Scientist: What makes this patch on the cysteine methyltransferase from Thermotogae a hard surface for a nanobody?

Colleague: It mixes two chemistries. A broad, nonpolar tryptophan wants to be covered, while the charged groups crowded around it, mostly acids with some lysine, give up water when buried and need something in return. Structures and rankings alike are computed, not measured: a structure prediction model judges how well each variant's interface holds together. Whether any of these designs really binds is unknown.

Scientist: These are the two chains, each numbered sequentially from its first residue.
Target sequence: MGGKSSLYKRIYETVRRVPRGKVATYGQIANIVGCTPRMVGFALAALKADDVPWHRIVNSKGTISLKDSDWGVIQRQMLEDEGIEFNEKKIDLARFGWQGDEY
Starting nanobody: QVQLVESGGGVVQTGDSLMLSCTVSGHTPGANAMGWFRQTPRKQREFVAAIFVITGTTIYGNSVKGRFTVSRDNAKNMVYLRMNSLKPEDTAVYFCAVLQGIPGYSGGGGPEDYWGQGTQVTVSS

Here is the predicted structure of the unmutated complex.
């Protein structure tokens, strides 16, 4: 069982838990799953379905990593539609960061 | 080769409706979304609307929400933009695009996005 397929599935399941109106960092997802932030990035880049809320994953600075594509503009619009506020390019992770399955 | 051809542009009056069409020919195996951008002479290219290929989920730029609708006809390989309640501020060249690559970490070269030649929409006051 192991390997990329099992790992990517666990990453996607964890990302699905990030609620509307919140964001998580690649490192946060990686810590939950037990992998590296780079592995999270690869898994999201390999998505074949758009029912995983990939748009809710940002870097540790609270910014969108898709800086050189029109996808970054779309990601920002999706986040703004959920009520996420940007100060220029930065999201306040203290305010909008997902705290995991806390509560 | 992949070609995108827009049609339906023209000169209309404030308050009118207009429908743009985009015919997508050729094979686009990496396409994740299709949509519309617009350009005016003095401004950066502005995102208008997109539709995700698999789920049909739509997303709109703030300036067009509630007035514009993006849709697809998979059988004809076409993308549409229905524009209602047009304003002079909507005057622009409208470009159809096929957006490739998966949002997320893209450490390698992803497939190239495809763009149409654009169609002019002019809204008279």

Colleague: In the starting model, target Trp71 sits at the centre, touched by binder residues from all three CDRs. Binder framework residues Arg45 and Lys65 form salt bridges with target Asp70 and Asp81.

Scientist: Take a mutant with three replacements: phenylalanine 52 to alanine and isoleucine 59 to tyrosine in CDR2, and leucine 99 to tyrosine in CDR3. How does it fare?

Colleague: It comes out far behind in the prediction, so the starting design remains the best design so far. There, Phe52 packs against target Asp50, Trp54, Trp71 and Met78, Ile59 against Gln77 and Met78, and Leu99 against Trp71. The model can't place the mutant reliably, so there are no new contacts to read. Lost nonpolar cover at position 52 may contribute, but the three replacements can't be separated.

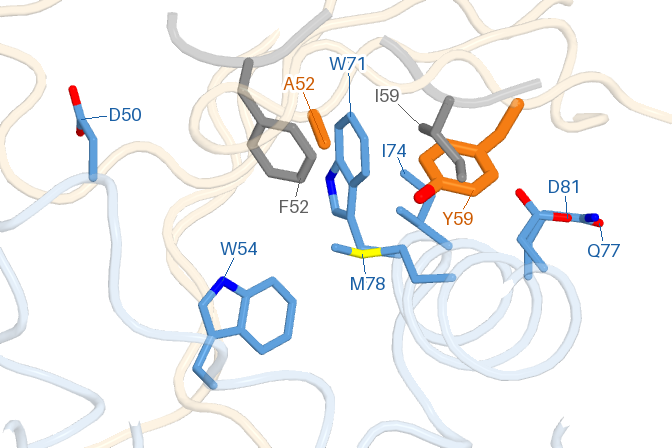
Phenylalanine 52 to alanine and isoleucine 59 to tyrosine, with old side chains gray, new ones orange and target residues, including Trp54, Trp71 and Met78, blue. Here and below, any dashes link polar atoms that lie close in one sampled model; the discussion ignores those that don't recur across predictions.

Scientist: What about glycine 101 to leucine, in CDR3?

Colleague: Computed binding hardly moves, and the replacement isn't kept. The backbone of Gly101 hydrogen-bonds to target Trp71; Leu101 instead packs against Leu47, Trp54 and Trp71. Nearby, Pro103 trades Trp71 for Leu44, and Tyr105 gains Arg38. The new nonpolar contact probably just offsets the lost hydrogen bond.

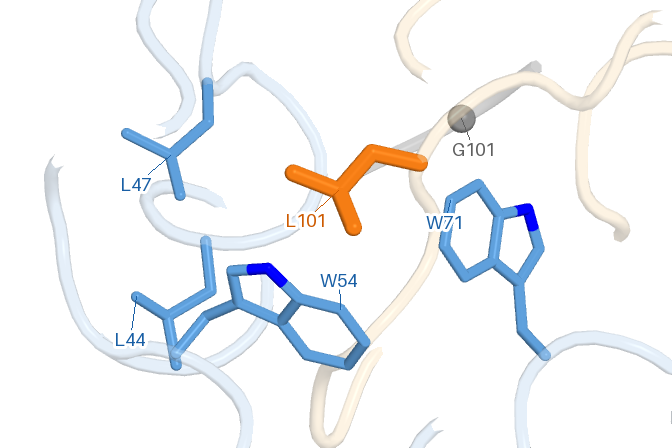
Glycine 101 to leucine, with the old binder laid onto the new pose, near target Leu44, Leu47, Trp54 and Trp71.

Scientist: And glycine 30 to aspartate, in CDR1?

Colleague: Predicted affinity stays about level, so the best design so far is still the start. Gly30 has no steady target contact, whereas Asp30 forms a salt bridge with target Lys48, and Pro103 gains contact with Leu66. Opposite charges attract, but the cost of stripping water from both may cancel the benefit.

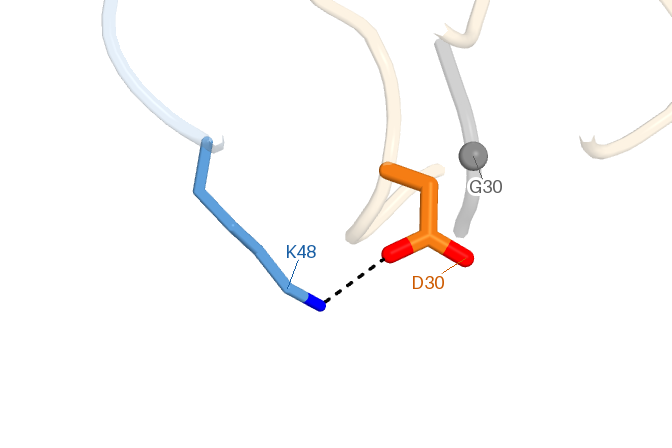
Glycine 30 to aspartate, with target Lys48.

Scientist: Next, aspartate 113 to asparagine, late in CDR3.

Colleague: This mutant outperforms the start in silico and becomes the best design so far, so Asn113 is carried forward. Asp113 sits close to target Asp70, a like charge. Asn113 hydrogen-bonds to target Asp68, and Tyr105 also picks up contact with Arg38. Removing a negative charge from an acidic neighbourhood probably relieves repulsion.

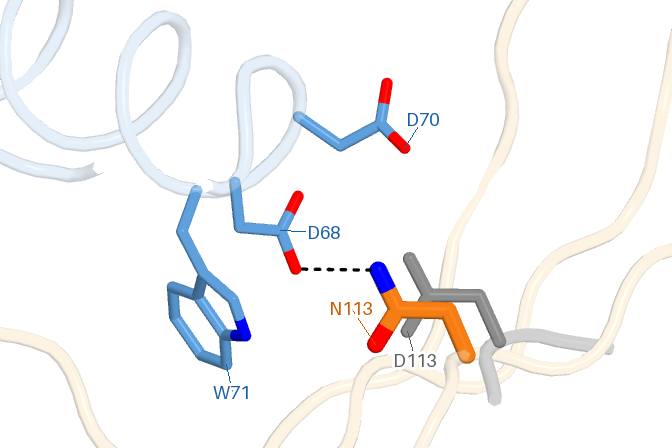
Aspartate 113 to asparagine, with target Asp68, Asp70 and Trp71.

Scientist: On that background, consider isoleucine 59 to methionine, glycine 101 to tryptophan and serine 106 to glutamate together.

Colleague: The combination is predicted to impair binding severely, and none of it is kept. Ile59 packs against target Gln77 and Met78, Gly101 only grazes Trp71, and Ser106 has no lasting contact. With the mutant, the model finds no dependable arrangement. The bulk of tryptophan could be a problem, but nothing here isolates it from the other two.

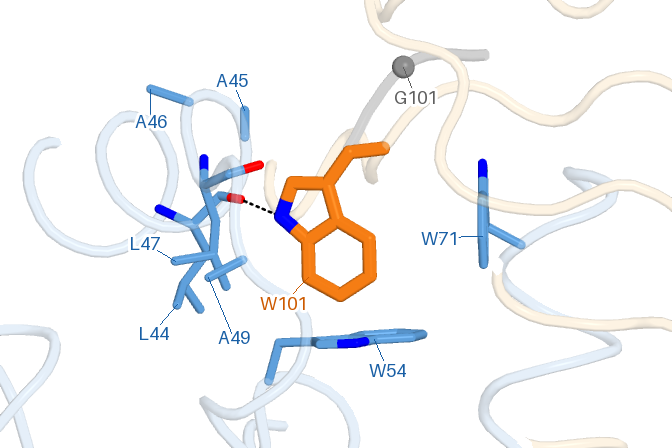
Glycine 101 to tryptophan, near target Leu44, Leu47, Trp54 and Trp71.

Scientist: Then phenylalanine 52 to leucine, threonine 55 to aspartate and isoleucine 102 to histidine?

Colleague: That mutant underperforms in silico, and the best design so far stands. Leu52 keeps only Trp71 of Phe52's four target contacts. Asp55 merely brushes target Asp50, where Thr55 makes a hydrogen bond and packs. His102 swaps Leu47 for Leu44 and Trp54, while Tyr105 loses Arg38. Two aspartates facing each other would tend to repel, though the shares of the three replacements remain unknown.

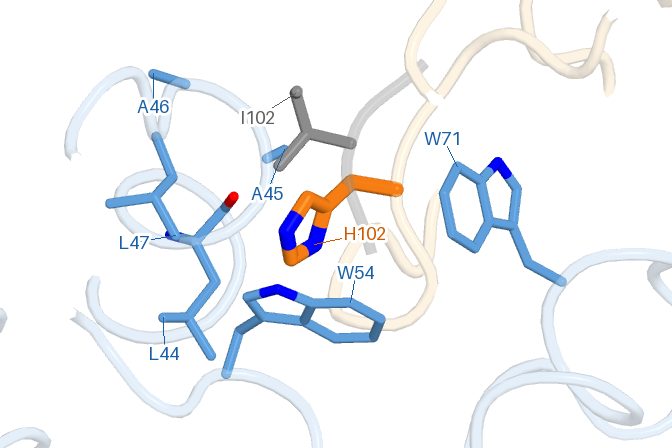
Isoleucine 102 to histidine, near target Leu44, Leu47, Trp54 and Trp71.

Scientist: How about phenylalanine 52 to threonine with glycine 104 to glutamate and tyrosine 105 to aspartate?

Colleague: Predicted affinity falls sharply, so all three are dropped. Besides the Phe52 contacts, the best design so far has Tyr105 packing against target Tyr26, Arg38 and Gly41, with Gly104 lightly touching that same area. The mutant has no trustworthy pose. Swapping two aromatic side chains for polar ones probably costs nonpolar contact, but the effects can't be divided.

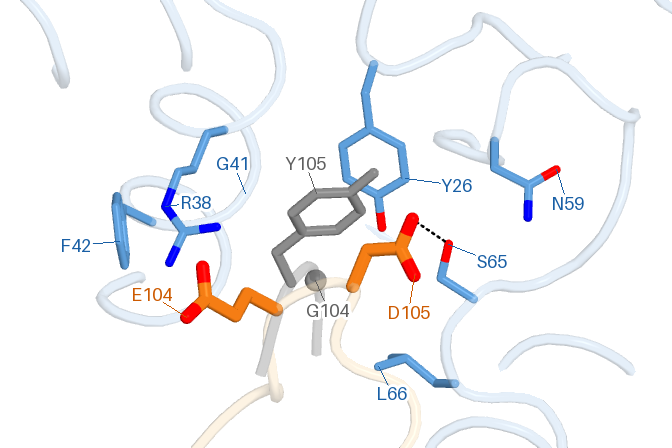
Tyrosine 105 to aspartate and glycine 104 to glutamate, near target Tyr26, Arg38, Gly41 and Leu66.

Scientist: Leucine 99 to tyrosine, this time alone?

Colleague: It comes out behind in the prediction, and Leu99 stays. Tyr99 actually touches more of the target, reaching Asp70 and Ile74 as well as Trp71. However, Ala33 loses its packing on Trp71, and Gln100 loses its backbone hydrogen bond to the same residue. The larger side chain probably crowds its neighbours.

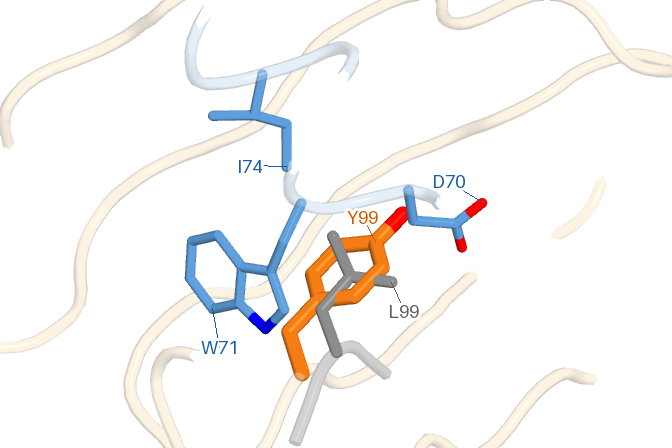
Leucine 99 to tyrosine, with target Asp70, Trp71 and Ile74.

Scientist: What does tyrosine 105 to valine do?

Colleague: Essentially nothing to computed binding, and Tyr105 is retained. Val105 still packs against target Tyr26 and Gly41, losing only Arg38. A smaller nonpolar side chain seems enough for this spot.

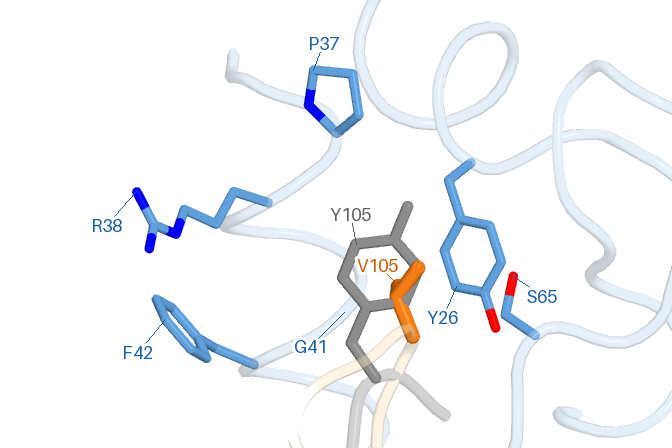
Tyrosine 105 to valine, near target Tyr26, Arg38 and Gly41.

Scientist: And phenylalanine 52 to glutamate on its own?

Colleague: Computed binding goes down by a wide margin, leaving the best design so far unchanged. Glu52 only skims Met78, in place of Phe52's packing on Asp50, Trp54, Trp71 and Met78. Thr55 also loses its hydrogen bond and packing on Asp50. A negative charge is likely a poor match for nonpolar side chains beside an acid.

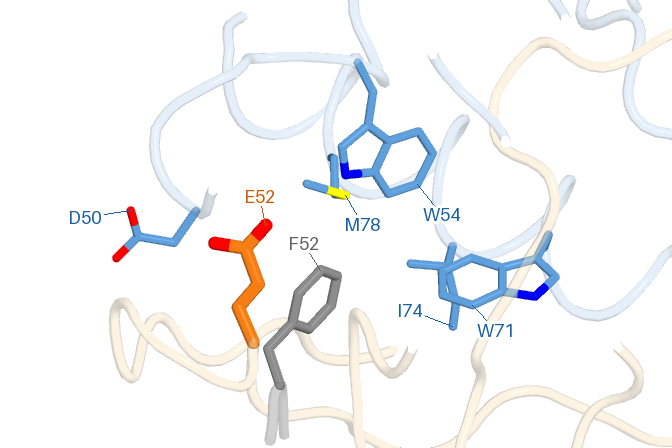
Phenylalanine 52 to glutamate, near target Asp50, Trp54, Trp71 and Met78.

Scientist: Would leucine 99 to proline behave differently from the tyrosine?

Colleague: No, it too is predicted to impair binding, and it isn't kept. Pro99 still packs against Trp71, but the whole pose shifts. Phe37 and Ala97 gain Trp71 and Tyr105 gains Leu44, while Asn32 and Ala33 lose Trp71 and Gln100 loses its backbone hydrogen bond there. Proline's rigid ring may disturb the loop.

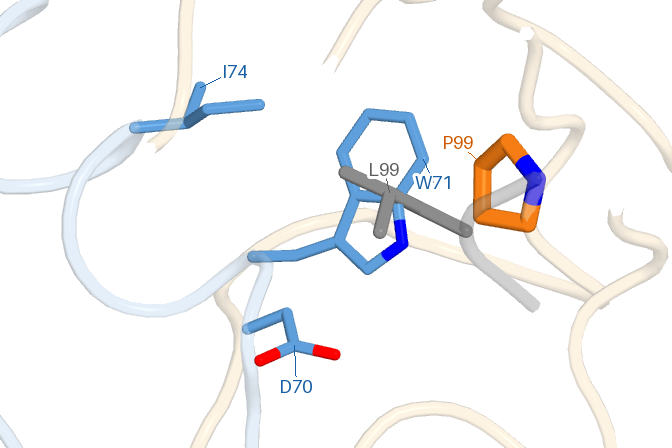
Leucine 99 to proline, with target Asp70, Trp71 and Ile74.

Scientist: Now isoleucine 59 to valine, glutamine 100 to leucine and glycine 101 to aspartate, all in one mutant.

Colleague: This one trails the best design so far in the prediction, so it is set aside. Val59 keeps both of Ile59's contacts, Gln77 and Met78, and Asp101 touches Trp71 as faintly as Gly101 does. At position 100 the backbone hydrogen bond to Trp71 disappears, leaving Leu100 with a glancing contact. That loss is the clearest change, but the mutant doesn't prove it is the cause.

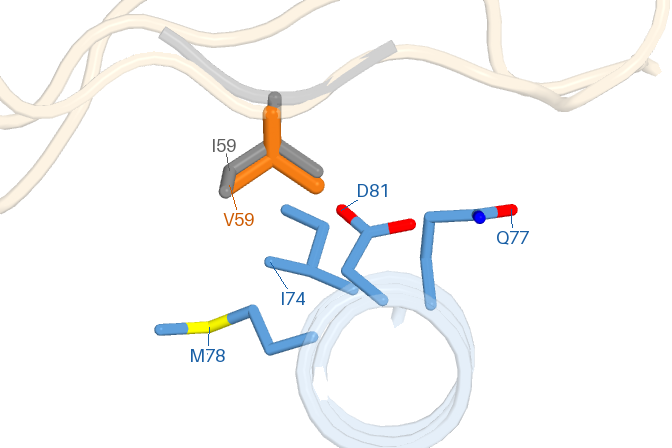
Isoleucine 59 to valine, near target Ile74, Gln77, Met78 and Asp81.

Scientist: Tyrosine 105 to phenylalanine removes just a hydroxyl. Does that matter?

Colleague: Not detectably: predicted affinity is about the same, and Tyr105 remains. Phe105 holds on to target Tyr26 and Gly41 but not Arg38. The hydroxyl seems dispensable.

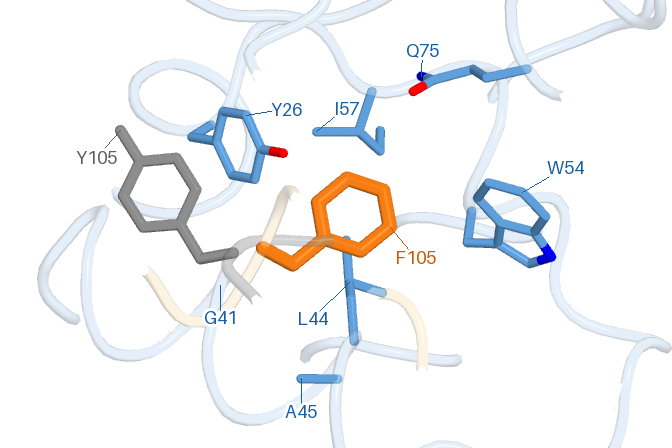
Tyrosine 105 to phenylalanine, near target Tyr26, Gly41, Leu44 and Ala45.

Scientist: Phenylalanine 52 to aspartate?

Colleague: It underperforms in silico by a large margin, and Phe52 is kept. The model can't settle on a pose, so only the old packing on Asp50, Trp54, Trp71 and Met78 can be described. A short, charged side chain probably can't replace that nonpolar surface, and target Asp50 carries the same charge.

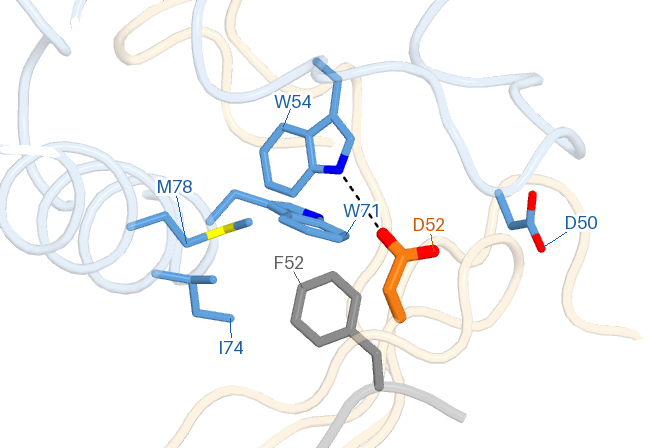
Phenylalanine 52 to aspartate, near target Asp50, Trp54, Trp71 and Met78.

Scientist: What about isoleucine 102 to valine, a gentle trim in CDR3?

Colleague: The prediction shows no real difference, so Ile102 stays. Val102 keeps the packing on target Leu47 and adds Trp54. The two side chains are similar in size and equally nonpolar, which fits the flat result.

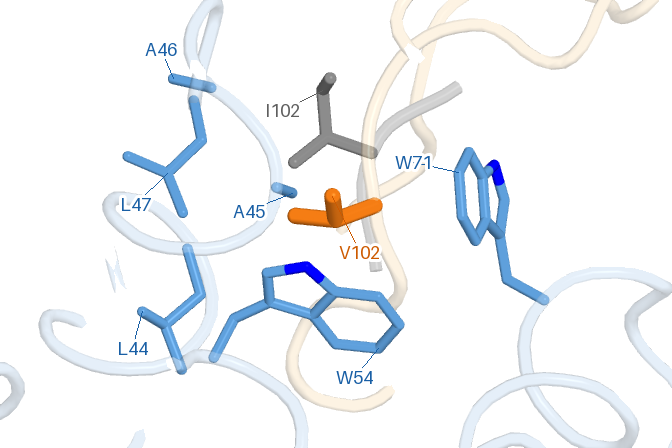
Isoleucine 102 to valine, near target Leu44, Leu47, Trp54 and Trp71.

Scientist: And threonine 57 to arginine, in CDR2?

Colleague: It is predicted to improve binding, and Arg57 joins Asn113 in the best design so far. Thr57 has no steady target contact; Arg57 forms a salt bridge with target Asp50, although Thr55 gives up its hydrogen bond to that residue. A positive charge probably answers the acid better.

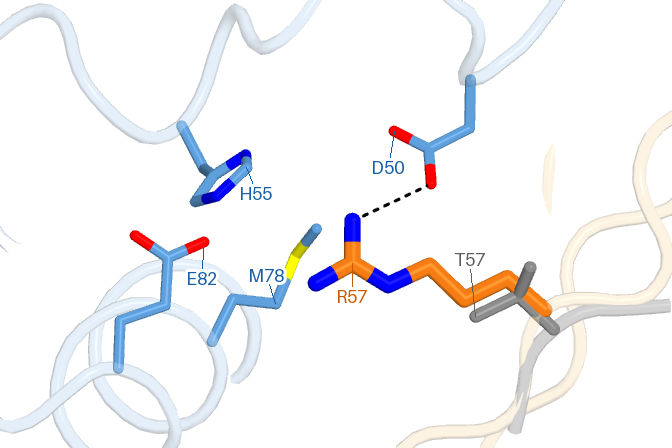
Threonine 57 to arginine, near target Asp50, His55, Met78 and Glu82.

Scientist: Does glycine 30 to aspartate look any different on this background?

Colleague: Computed binding again stays level, and Gly30 is retained. Here Asp30 only lightly touches target Lys48, without a firm salt bridge. So weak a contact would be expected to add little.

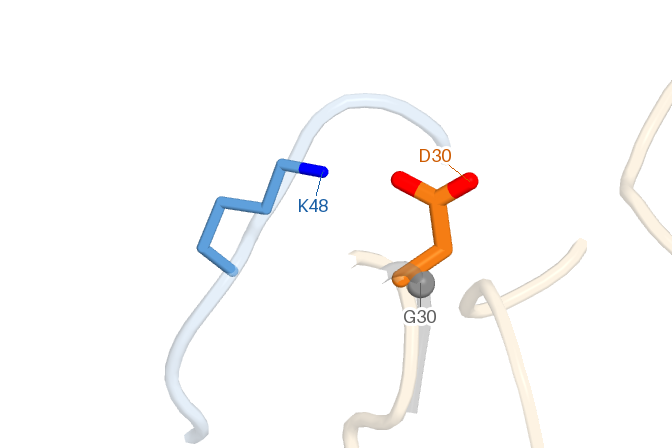
Glycine 30 to aspartate on the newer background, with target Lys48.

Scientist: Consider phenylalanine 52 to arginine, arginine 57 to tyrosine and isoleucine 59 to tyrosine together.

Colleague: The mutant lands far behind in the prediction, and nothing is carried over. Arg52's side chain hydrogen-bonds to the backbone of target Leu47 but packs only on Trp71. Tyr57 packs on Asp50 without the salt bridge. Tyr59 hydrogen-bonds to Trp54 and packs on Trp54, Trp71, Ile74 and Met78. Elsewhere, Ile54 loses Ala49 and Asn113 loses its hydrogen bond to Asp68. With gains and losses this mixed, the contacts don't explain so large a drop.

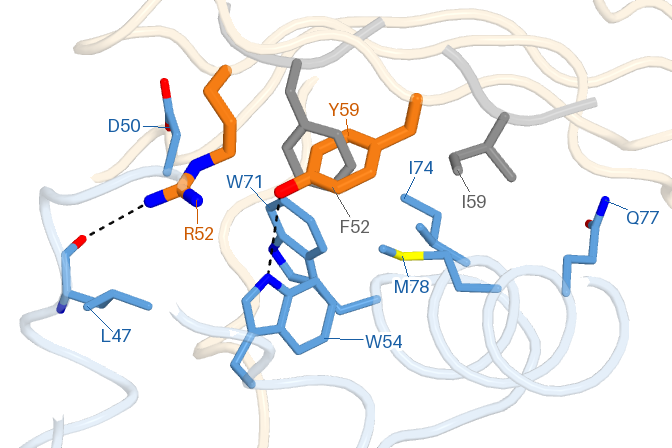
Phenylalanine 52 to arginine and isoleucine 59 to tyrosine, near target Leu47, Asp50, Trp54 and Trp71.

Scientist: And glycine 30 to aspartate, glycine 101 to leucine and proline 103 to serine as a set?

Colleague: The set comes out ahead in the prediction, and all three are carried forward. Asp30 forms the salt bridge with target Lys48. Leu101 packs on Trp54 and Trp71, replacing a backbone hydrogen bond to Trp71. Ser103 gives up packing on Leu66 and Trp71 for a hydrogen bond to Asp68. Tyr105 gains Leu44 and Leu66, while Ile102 loses Trp54. The first two replacements were neutral alone on earlier backgrounds, and the third has no test of its own, so the credit belongs to the set.

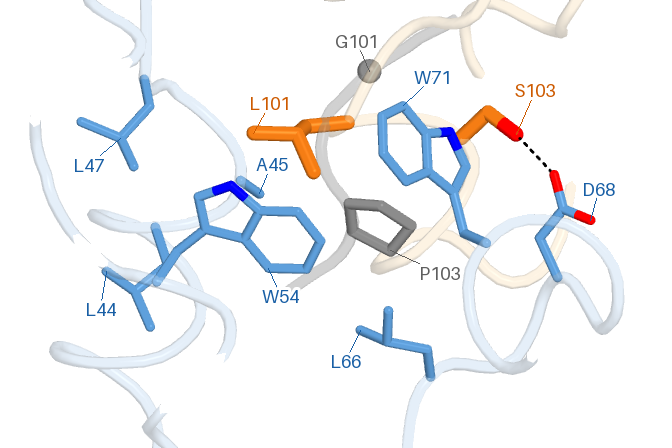
Glycine 101 to leucine and proline 103 to serine, near target Trp54, Leu66, Asp68 and Trp71.

Scientist: Which design leads overall?

Colleague: This latest one, with Asp30, Arg57, Leu101, Ser103 and Asn113. It is predicted to bind far better than the start. One caution is that its final model shows no steady contact for Arg57, while Thr55 again hydrogen-bonds to Asp50.
Final nanobody: QVQLVESGGGVVQTGDSLMLSCTVSGHTPDANAMGWFRQTPRKQREFVAAIFVITGRTIYGNSVKGRFTVSRDNAKNMVYLRMNSLKPEDTAVYFCAVLQLISGYSGGGGPENYWGQGTQVTVSS

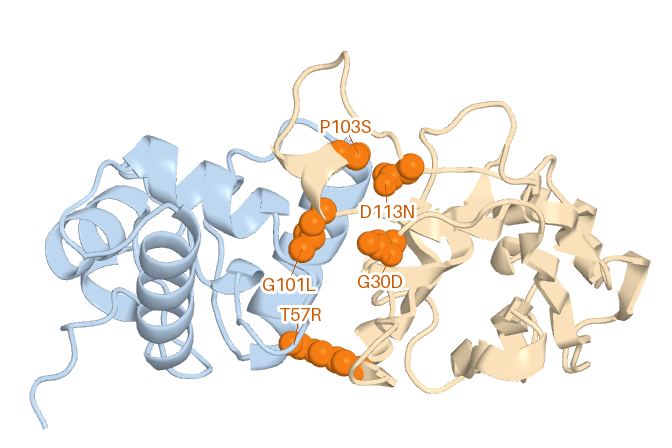
The whole final complex, with the target pale blue, the binder pale orange and the side chains that differ from the start shown as orange spheres.

Scientist: So what does this target want from a binder?

Colleague: The predictions favor a nonpolar core over Trp71, with polar or positive groups meeting the acids. Position 52 wants phenylalanine: glutamate and aspartate each fail badly alone in the prediction, and alanine, leucine, threonine and arginine appear only in combinations that lose. Position 99 favors leucine over tyrosine or proline. Position 105 needs nonpolar contact more than a hydroxyl, since phenylalanine and valine do as well as tyrosine, and position 102 accepts isoleucine or valine.

Around the acids, asparagine at 113 and arginine at 57 are each favored on their own. Framework Arg45 and Lys65 pair with Asp70 and Asp81, though no mutant tests them. Serine at 103 and leucine at 101 look useful as part of the winning set, with their separate shares unknown.

What to avoid is negative charge facing Asp50 or Asp70. Aspartate at 30, near Lys48, is tolerated, but shows no gain alone. Isoleucine 59 and glutamine 100 are best left in place for now, because their replacements appear only in losing combinations, which is suggestive rather than settled.